Scientist: The target is an SCP domain-containing protein from Cyanobacteriota: MPHHKLKIIGCLMLILAITGCKEIREQFPELPTFERPEPLPPKPAQSPTAAQIEAAVRQQINQVRQQDGLKALKQNDQLAEVARRYSQQMAEKDFFSHTGADGSNVAQRVEAAQITFQIVGENLYTGTNIPDPVDSAVEGWMNSPGHRENILRPIYAETGIGVWKTGNTYYITQLFLRQ

The starting binder is: MILELALEILKKGDKGVNKEEVQKVLRILARRIRRGEASPEEIEVYYKVRELAKRNGIPFEYFPDDDE

The predicted pose of the binder on its target:
Amino acid sequence: MPHHKLKIIGCLMLILAITGCKEIREQFPELPTFERPEPLPPKPAQSPTAAQIEAAVRQQINQVRQQDGLKALKQNDQLAEVARRYSQQMAEKDFFSHTGADGSNVAQRVEAAQITFQIVGENLYTGTNIPDPVDSAVEGWMNSPGHRENILRPIYAETGIGVWKTGNTYYITQLFLRQ
Amino acid sequence: MILELALEILKKGDKGVNKEEVQKVLRILARRIRRGEASPEEIEVYYKVRELAKRNGIPFEYFPDDDE
Repeated sequence: MPHHKLKIIGCLMLILAITGCKEIREQFPELPTFERPEPLPPKPAQSPTAAQIEAAVRQQINQVRQQDGLKALKQNDQLAEVARRYSQQMAEKDFFSHTGADGSNVAQRVEAAQITFQIVGENLYTGTNIPDPVDSAVEGWMNSPGHRENILRPIYAETGIGVWKTGNTYYITQLFLRQ
Repeated sequence: MILELALEILKKGDKGVNKEEVQKVLRILARRIRRGEASPEEIEVYYKVRELAKRNGIPFEYFPDDDE
């Protein structure tokens, strides 16, 4: 039983749920400062070049959707911020995975940004020494059944793309959303 | 054996770089690492080959849902 040590913490939470709900509220009787009812401001693109790549990916994805008879995905700036932060995390911590360095999945990362949704999707790309990362990412996603399915899923309504470059390597995260 | 190919690449170093062999090793090992199938030796060798590719200007790219 590896969790006997946590029994004390669990008992405190259990006490909170039974006898301590009132005491927990009294222990935190007020919001210390009420300064954050709103989401954080969007994180700007890493650079003008990164912003151009973000926009070009969105444009190409929407061209693909239009060719397939689908509505264009609407730009969601908050979602783009989540995507940029994730691309930055992958670049700075030198990993490439749908699982964040903190163990988070895409839904948890989007929820942490206070974005509500019914369905969320994620396509990832990294390329080193690639002359045209926009074409490489979009073509590669369209040639991969799982990534293609996200791009062509009719119920998605919004997207945000985040690009981060370190050295000669690009990381690109595209997020898809239905609220 | 992809590990044997990777070890040969590292033994030859910068002077024996073959673009296609390097790209094959990186693609296969990156996929194994993402799937949790790579041994500790495969992980170590992967990063060494990756650094060799970067400094020799060899292009490579990854997509995590790559089935084949």

All structures and binding changes here come from computed predictions for each variant, not from measurements.

The first step is Y to Q at position 62, where the binder's strand rests against target F96 and T126 and pairs with T126's backbone. Does binding survive intact?

Colleague: Yes, and it is predicted to improve greatly, making this the running best. Q62 keeps those contacts. Binder P64 reaches target H147, while binder E61 loses its hydrogen bond to target Y125. Perhaps the slimmer side chain lets the strand settle better.

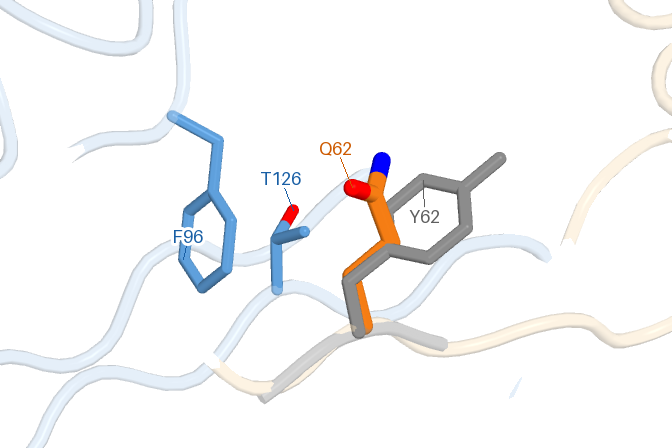
Y to Q at position 62 beside target F96 and T126, with the old side chain gray, the new one orange and target residues blue. Only one of the repeated predictions is pictured each time, with dashes for its possible hydrogen bonds; the text goes by what most predictions agree on, which may be fewer bonds.

Scientist: F60 lies against target T128 and pairs with its backbone. Is F to N at position 60 favourable?

Colleague: No, the prediction is strongly unfavourable, with no reliable bound arrangement. The ring may shield the backbone pairing, and asparagine generally suits strands less well.

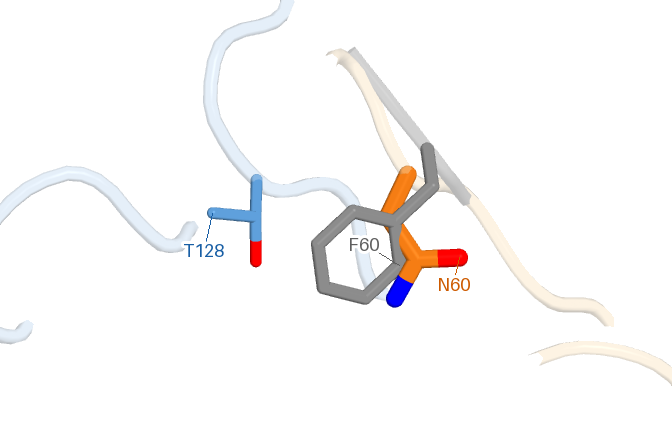
F to N at position 60, with target T128.

Scientist: Next are F to H at position 63 and E to P at position 68. F63 contacts target Y125, G140 and W141; loop residue E68 grazes target H98. Tighter or looser?

Colleague: Much looser, as modelled. H63 loses W141, P68 makes no lasting contact, and binder P64 loses target H147. A polar ring may suit this hydrophobic patch poorly, though either replacement could be responsible.

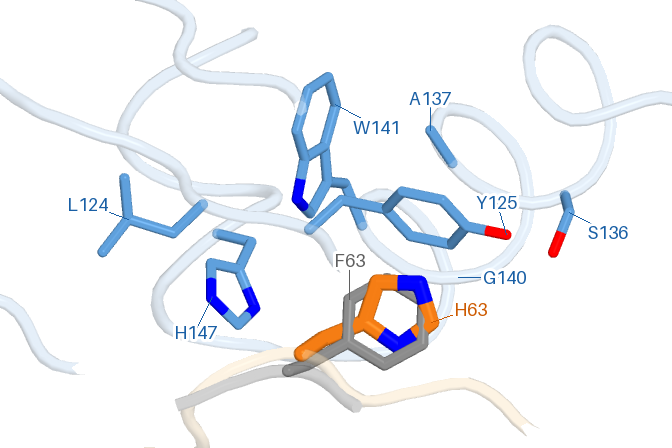
F to H at position 63, near target Y125, G140 and W141.

Scientist: Take Y to L at position 47, I to V at position 58 and P to V at position 64. Helical Y47 brushes target D94, I58's backbone bonds to target N129, and P64 sits against target F96, H98, L124 and H147. Would this beat the running best?

Colleague: Probably not; it is predicted to fall short. L47 leaves the target, V58 keeps its bond, and V64 trades H147 for target S97. The lost contacts may matter, but the replacements' effects can't be separated.

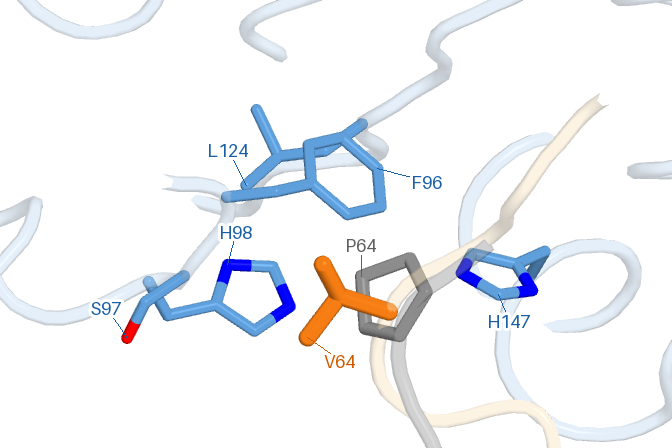
P to V at position 64, with target F96, S97, H98, L124 and H147.

Scientist: Helical A53 skims target N129, and loop residue P59 leans on it. Does binding withstand A to I at position 53 with P to E at position 59?

Colleague: No, predicted binding weakens sharply. I53's backbone bonds to N129, and E59 shifts to target I130 and P131. Despite new hydrogen bonds elsewhere, binder F60 and P64 lose their packing on target T128 and H147, respectively. Extra bulk or a looser loop may displace the strand.

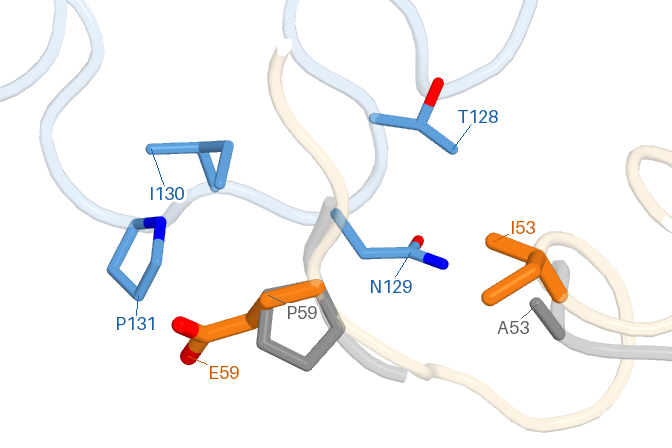
A to I at position 53 and P to E at position 59, near target T128, N129, I130 and P131.

Scientist: Is E to H at position 61 with F to L at position 63 a favourable change? Both old residues touch target Y125, and F63 also meets G140 and W141.

Colleague: Yes, it is predicted to be favourable and becomes the running best. H61 stays on Y125, and L63 keeps Y125 and G140, so touching W141 appears dispensable. Histidine may suit the neighbouring tyrosine ring while leucine preserves hydrophobic packing, but neither can take sole credit.

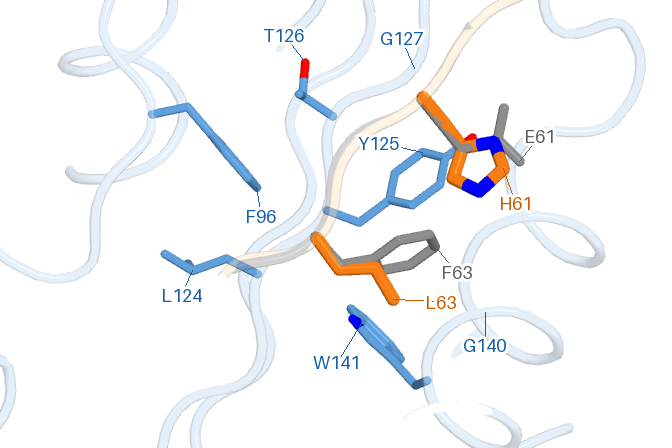
E to H at position 61 and F to L at position 63, near target Y125, G140 and W141.

Scientist: In the binder's tail, D66 hydrogen-bonds to target S144 and rests on P145. Tighter or looser after D to E at position 66?

Colleague: Looser, by prediction. E66 keeps the S144 bond but loses P145. The longer side chain may fit less snugly in this version of the binder.

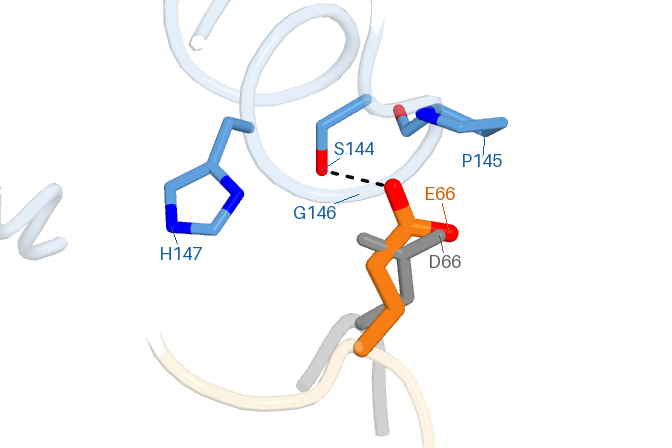
D to E at position 66, beside target S144 and P145.

Scientist: Would A to N at position 53 with Q to H at position 62 beat the running best? A53 is just within reach of target N129; Q62 contacts target F96 and T126.

Colleague: Probably not; it is expected to fall far short, and no dependable placement on the target emerges. Either a larger residue at 53 or a ring at 62 might disturb the fit.

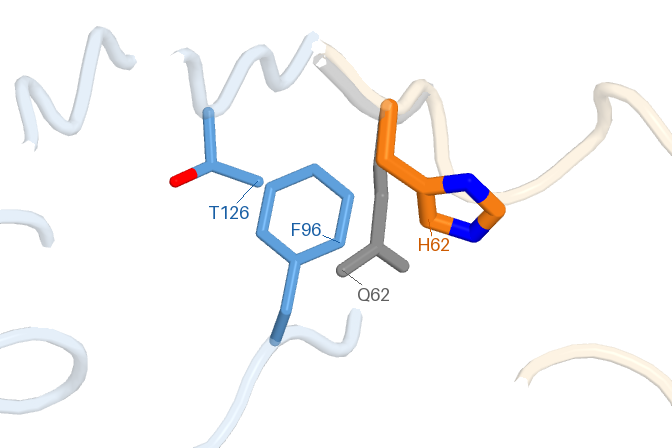
Q to H at position 62, with target F96 and T126.

Scientist: Now R to E at position 27, P to V at position 64 and D to E at position 66. Helical R27 has no regular target contact, P64 meets target F96, H98, L124 and H147, and D66 meets target S144 and P145. Does binding hold up?

Colleague: Yes, and predicted binding improves, giving a new running best. E27 stays off the target. V64 packs against F96, H98 and L124, and its backbone bonds to H98 and H147. E66 moves to H98, and binder L63 gains H147. Valine has the backbone NH that proline lacks, which may help. Yet V64 and E66 each appeared in a losing step, so context seems to matter.

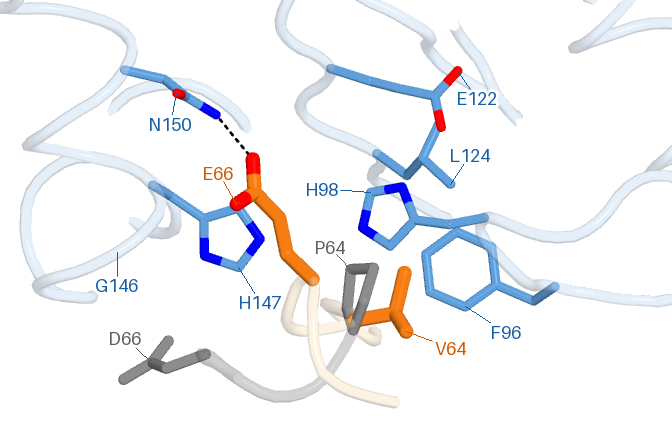
P to V at position 64 and D to E at position 66, near target F96, H98, L124 and H147.

Scientist: Helical K54 lies on target T128, with a backbone bond to N129. Tail residue D65 grazes target H98, S144 and H147. Is K to R at position 54 with D to T at position 65 favourable?

Colleague: No, it is computed to be unfavourable. R54 keeps those contacts and adds target N168, binder A53 gains a backbone bond to N129, and T65 drifts from S144. The contacts don't readily explain the decline.

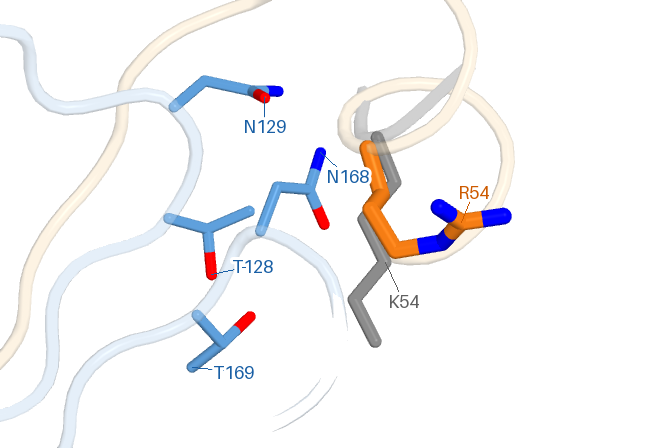
K to R at position 54, with target T128, N129, N168 and T169.

Scientist: Tighter or looser after P to S at position 59 and L to K at position 63? P59 touches target N129; L63 touches target Y125, G140 and H147.

Colleague: Far looser in the prediction, with no trustworthy complex. Burying a charge in that hydrophobic patch could be costly, as could losing proline's rigidity.

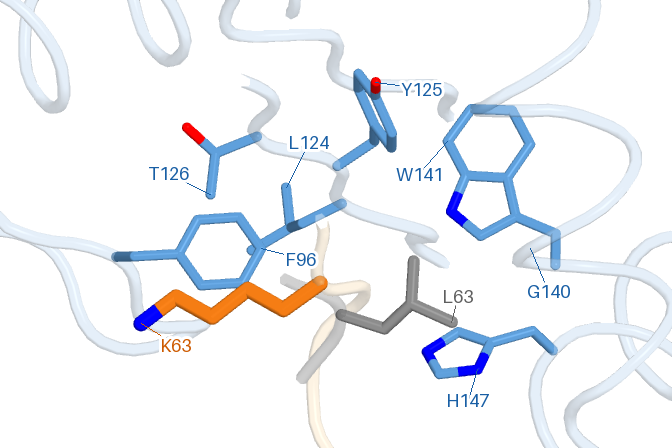
L to K at position 63, near target Y125, G140 and H147.

Scientist: Consider P to W at position 59, V to T at position 64 and D to K at position 65. P59 rests on target N129, V64 has its packing and backbone bonds to target H98 and H147, and D65 makes only glancing contacts. Would this overtake the running best?

Colleague: Probably not; it is predicted to trail badly. W59 adds target I130, and binder R34 reaches target F96, but K65 disengages. T64 keeps its packing and bonds to H147, without the backbone bond to H98. That loss, the reversed charge or the missing proline could each contribute.

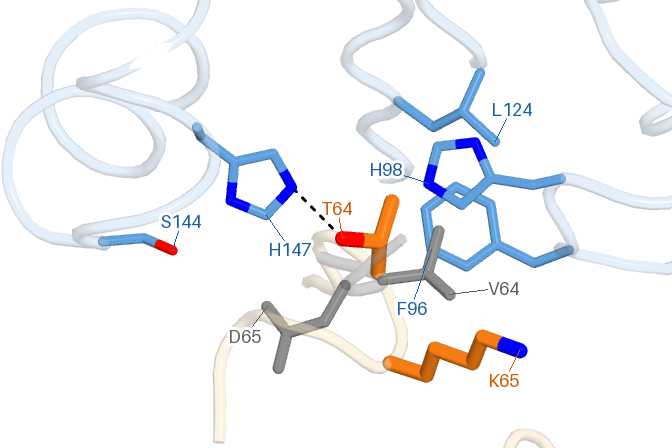
V to T at position 64 and D to K at position 65, near target F96, H98, L124 and H147.

Scientist: Does binding survive L to M at position 63 with V to A at position 64? L63 meets target Y125, G140 and H147; V64 meets target F96, H98 and L124, with backbone bonds to H98 and H147.

Colleague: Yes, and it improves in the prediction, so this becomes the running best. M63 lies against G140 and W141. A64 packs only against F96 but keeps the backbone bonds, and binder R34 gains F96. Flexible methionine may fit the patch well, while the backbone at 64 may matter more than bulk.

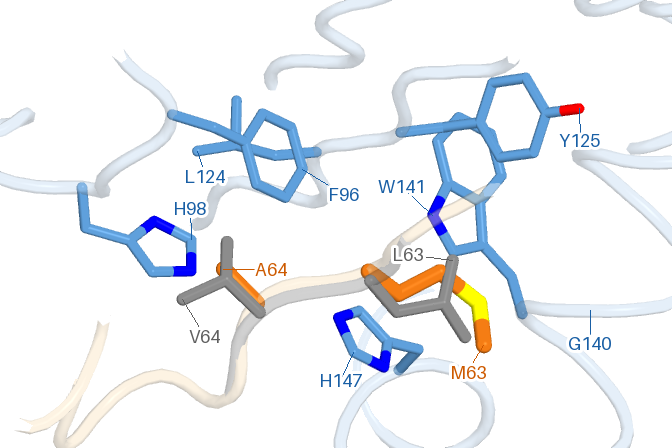
L to M at position 63 and V to A at position 64, near target F96, H98, G140, W141 and H147.

Scientist: Loop residue I58 bonds to target N129 through its backbone. Is I to Q at position 58 favourable?

Colleague: No, unfavourable as modelled. The bond remains, so the contacts offer no explanation. Isoleucine may help support the binder's own loop.

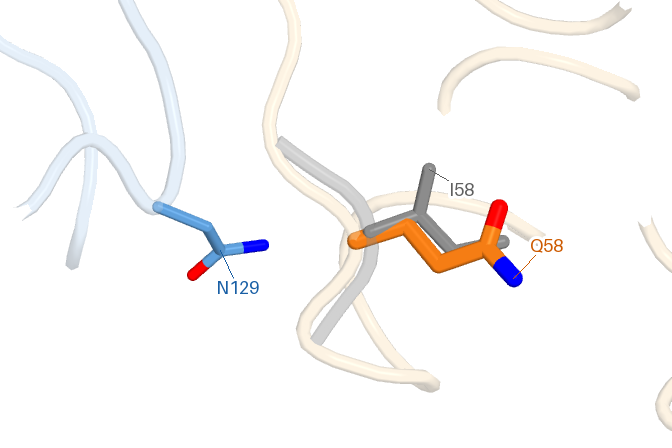
I to Q at position 58, with target N129.

Scientist: Tighter or looser after A to Y at position 53, where alanine only brushes target N129?

Colleague: Predicted binding is much looser. Y53 still only brushes N129, and binder R34 loses target F96. This isolated replacement suggests little room for bulk, consistent with the earlier steps involving isoleucine and asparagine here.

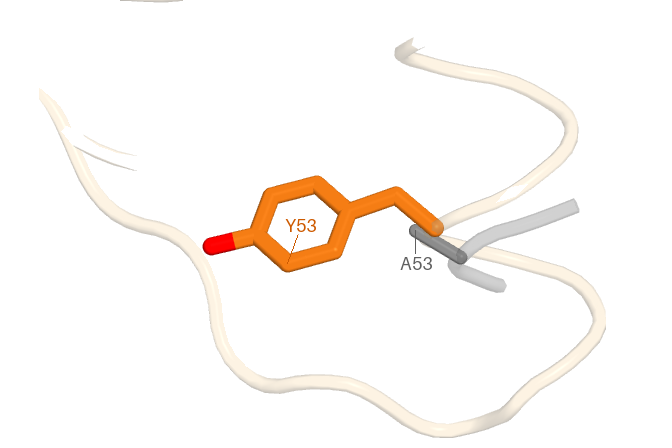
A to Y at position 53, with no target residue near enough to be drawn.

Scientist: Would Q to E at position 62 with M to Y at position 63 beat the running best? Q62 contacts target F96 and T126; M63 contacts target G140 and W141.

Colleague: Probably not; it is expected to fall well behind. E62 keeps its contacts, Y63 adds target Y125, H147 and a bond to S136's backbone, and binder A64 reaches target L124. However, binder R34 loses F96, and binder E66 loses a hydrogen bond to target N150. The charge beside F96 or the larger ring may outweigh the added contacts.

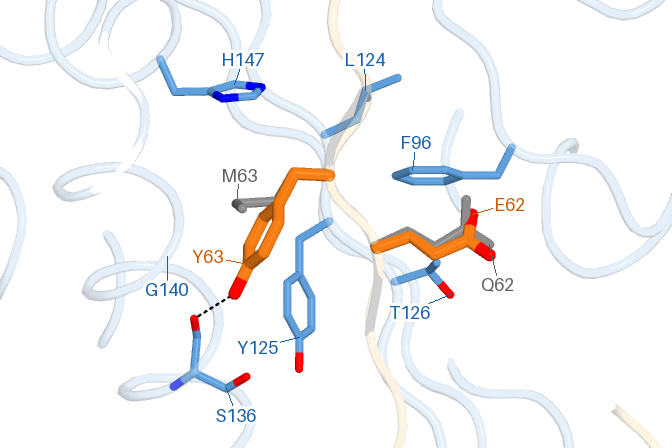
Q to E at position 62 and M to Y at position 63, near target F96, Y125, T126, S136, G140 and H147.

Scientist: Which design is best overall?

Colleague: The one carrying E27, H61, Q62, M63, A64 and E66, predicted to bind far better than the start: MILELALEILKKGDKGVNKEEVQKVLEILARRIRRGEASPEEIEVYYKVRELAKRNGIPFHQMADEDE

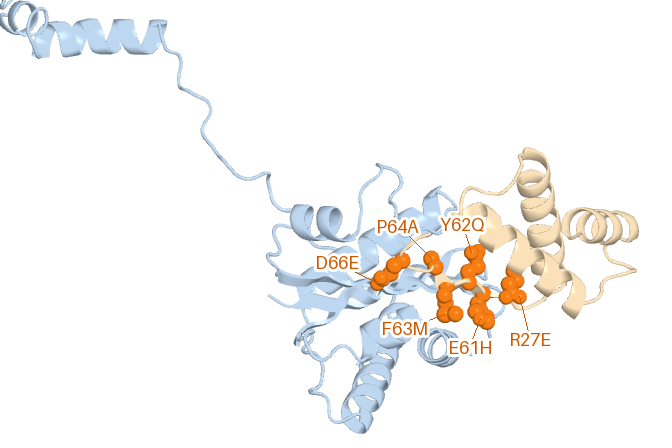
The whole final complex, with the target pale blue, the binder pale orange and side chains that differ from the start as orange spheres.

Scientist: What does this target want from a binder?

Colleague: The predictions favour a strand whose positions 60 and 62 pair with the backbone of target T128 and T126. They prefer phenylalanine to asparagine at 60, and slim, neutral glutamine at 62. In combination, they favour histidine at 61 against target Y125, a flexible hydrophobic residue at 63 against target G140 and W141, and a small residue at 64 whose backbone bonds to target H98 and H147.

Around that strand, the best design keeps binder R50's salt bridge to target D94, small A53, and K54, I58 and P59 beside target N129, with an acidic tail reaching target H98 and N150.

The predictions argue against bulk at 53 and glutamine at 58. Less certainly, since these came with other replacements, they disfavour losing proline at 59, a charge at 62, and polar or charged residues at 63. Extra contacts alone are no guarantee of better predicted binding.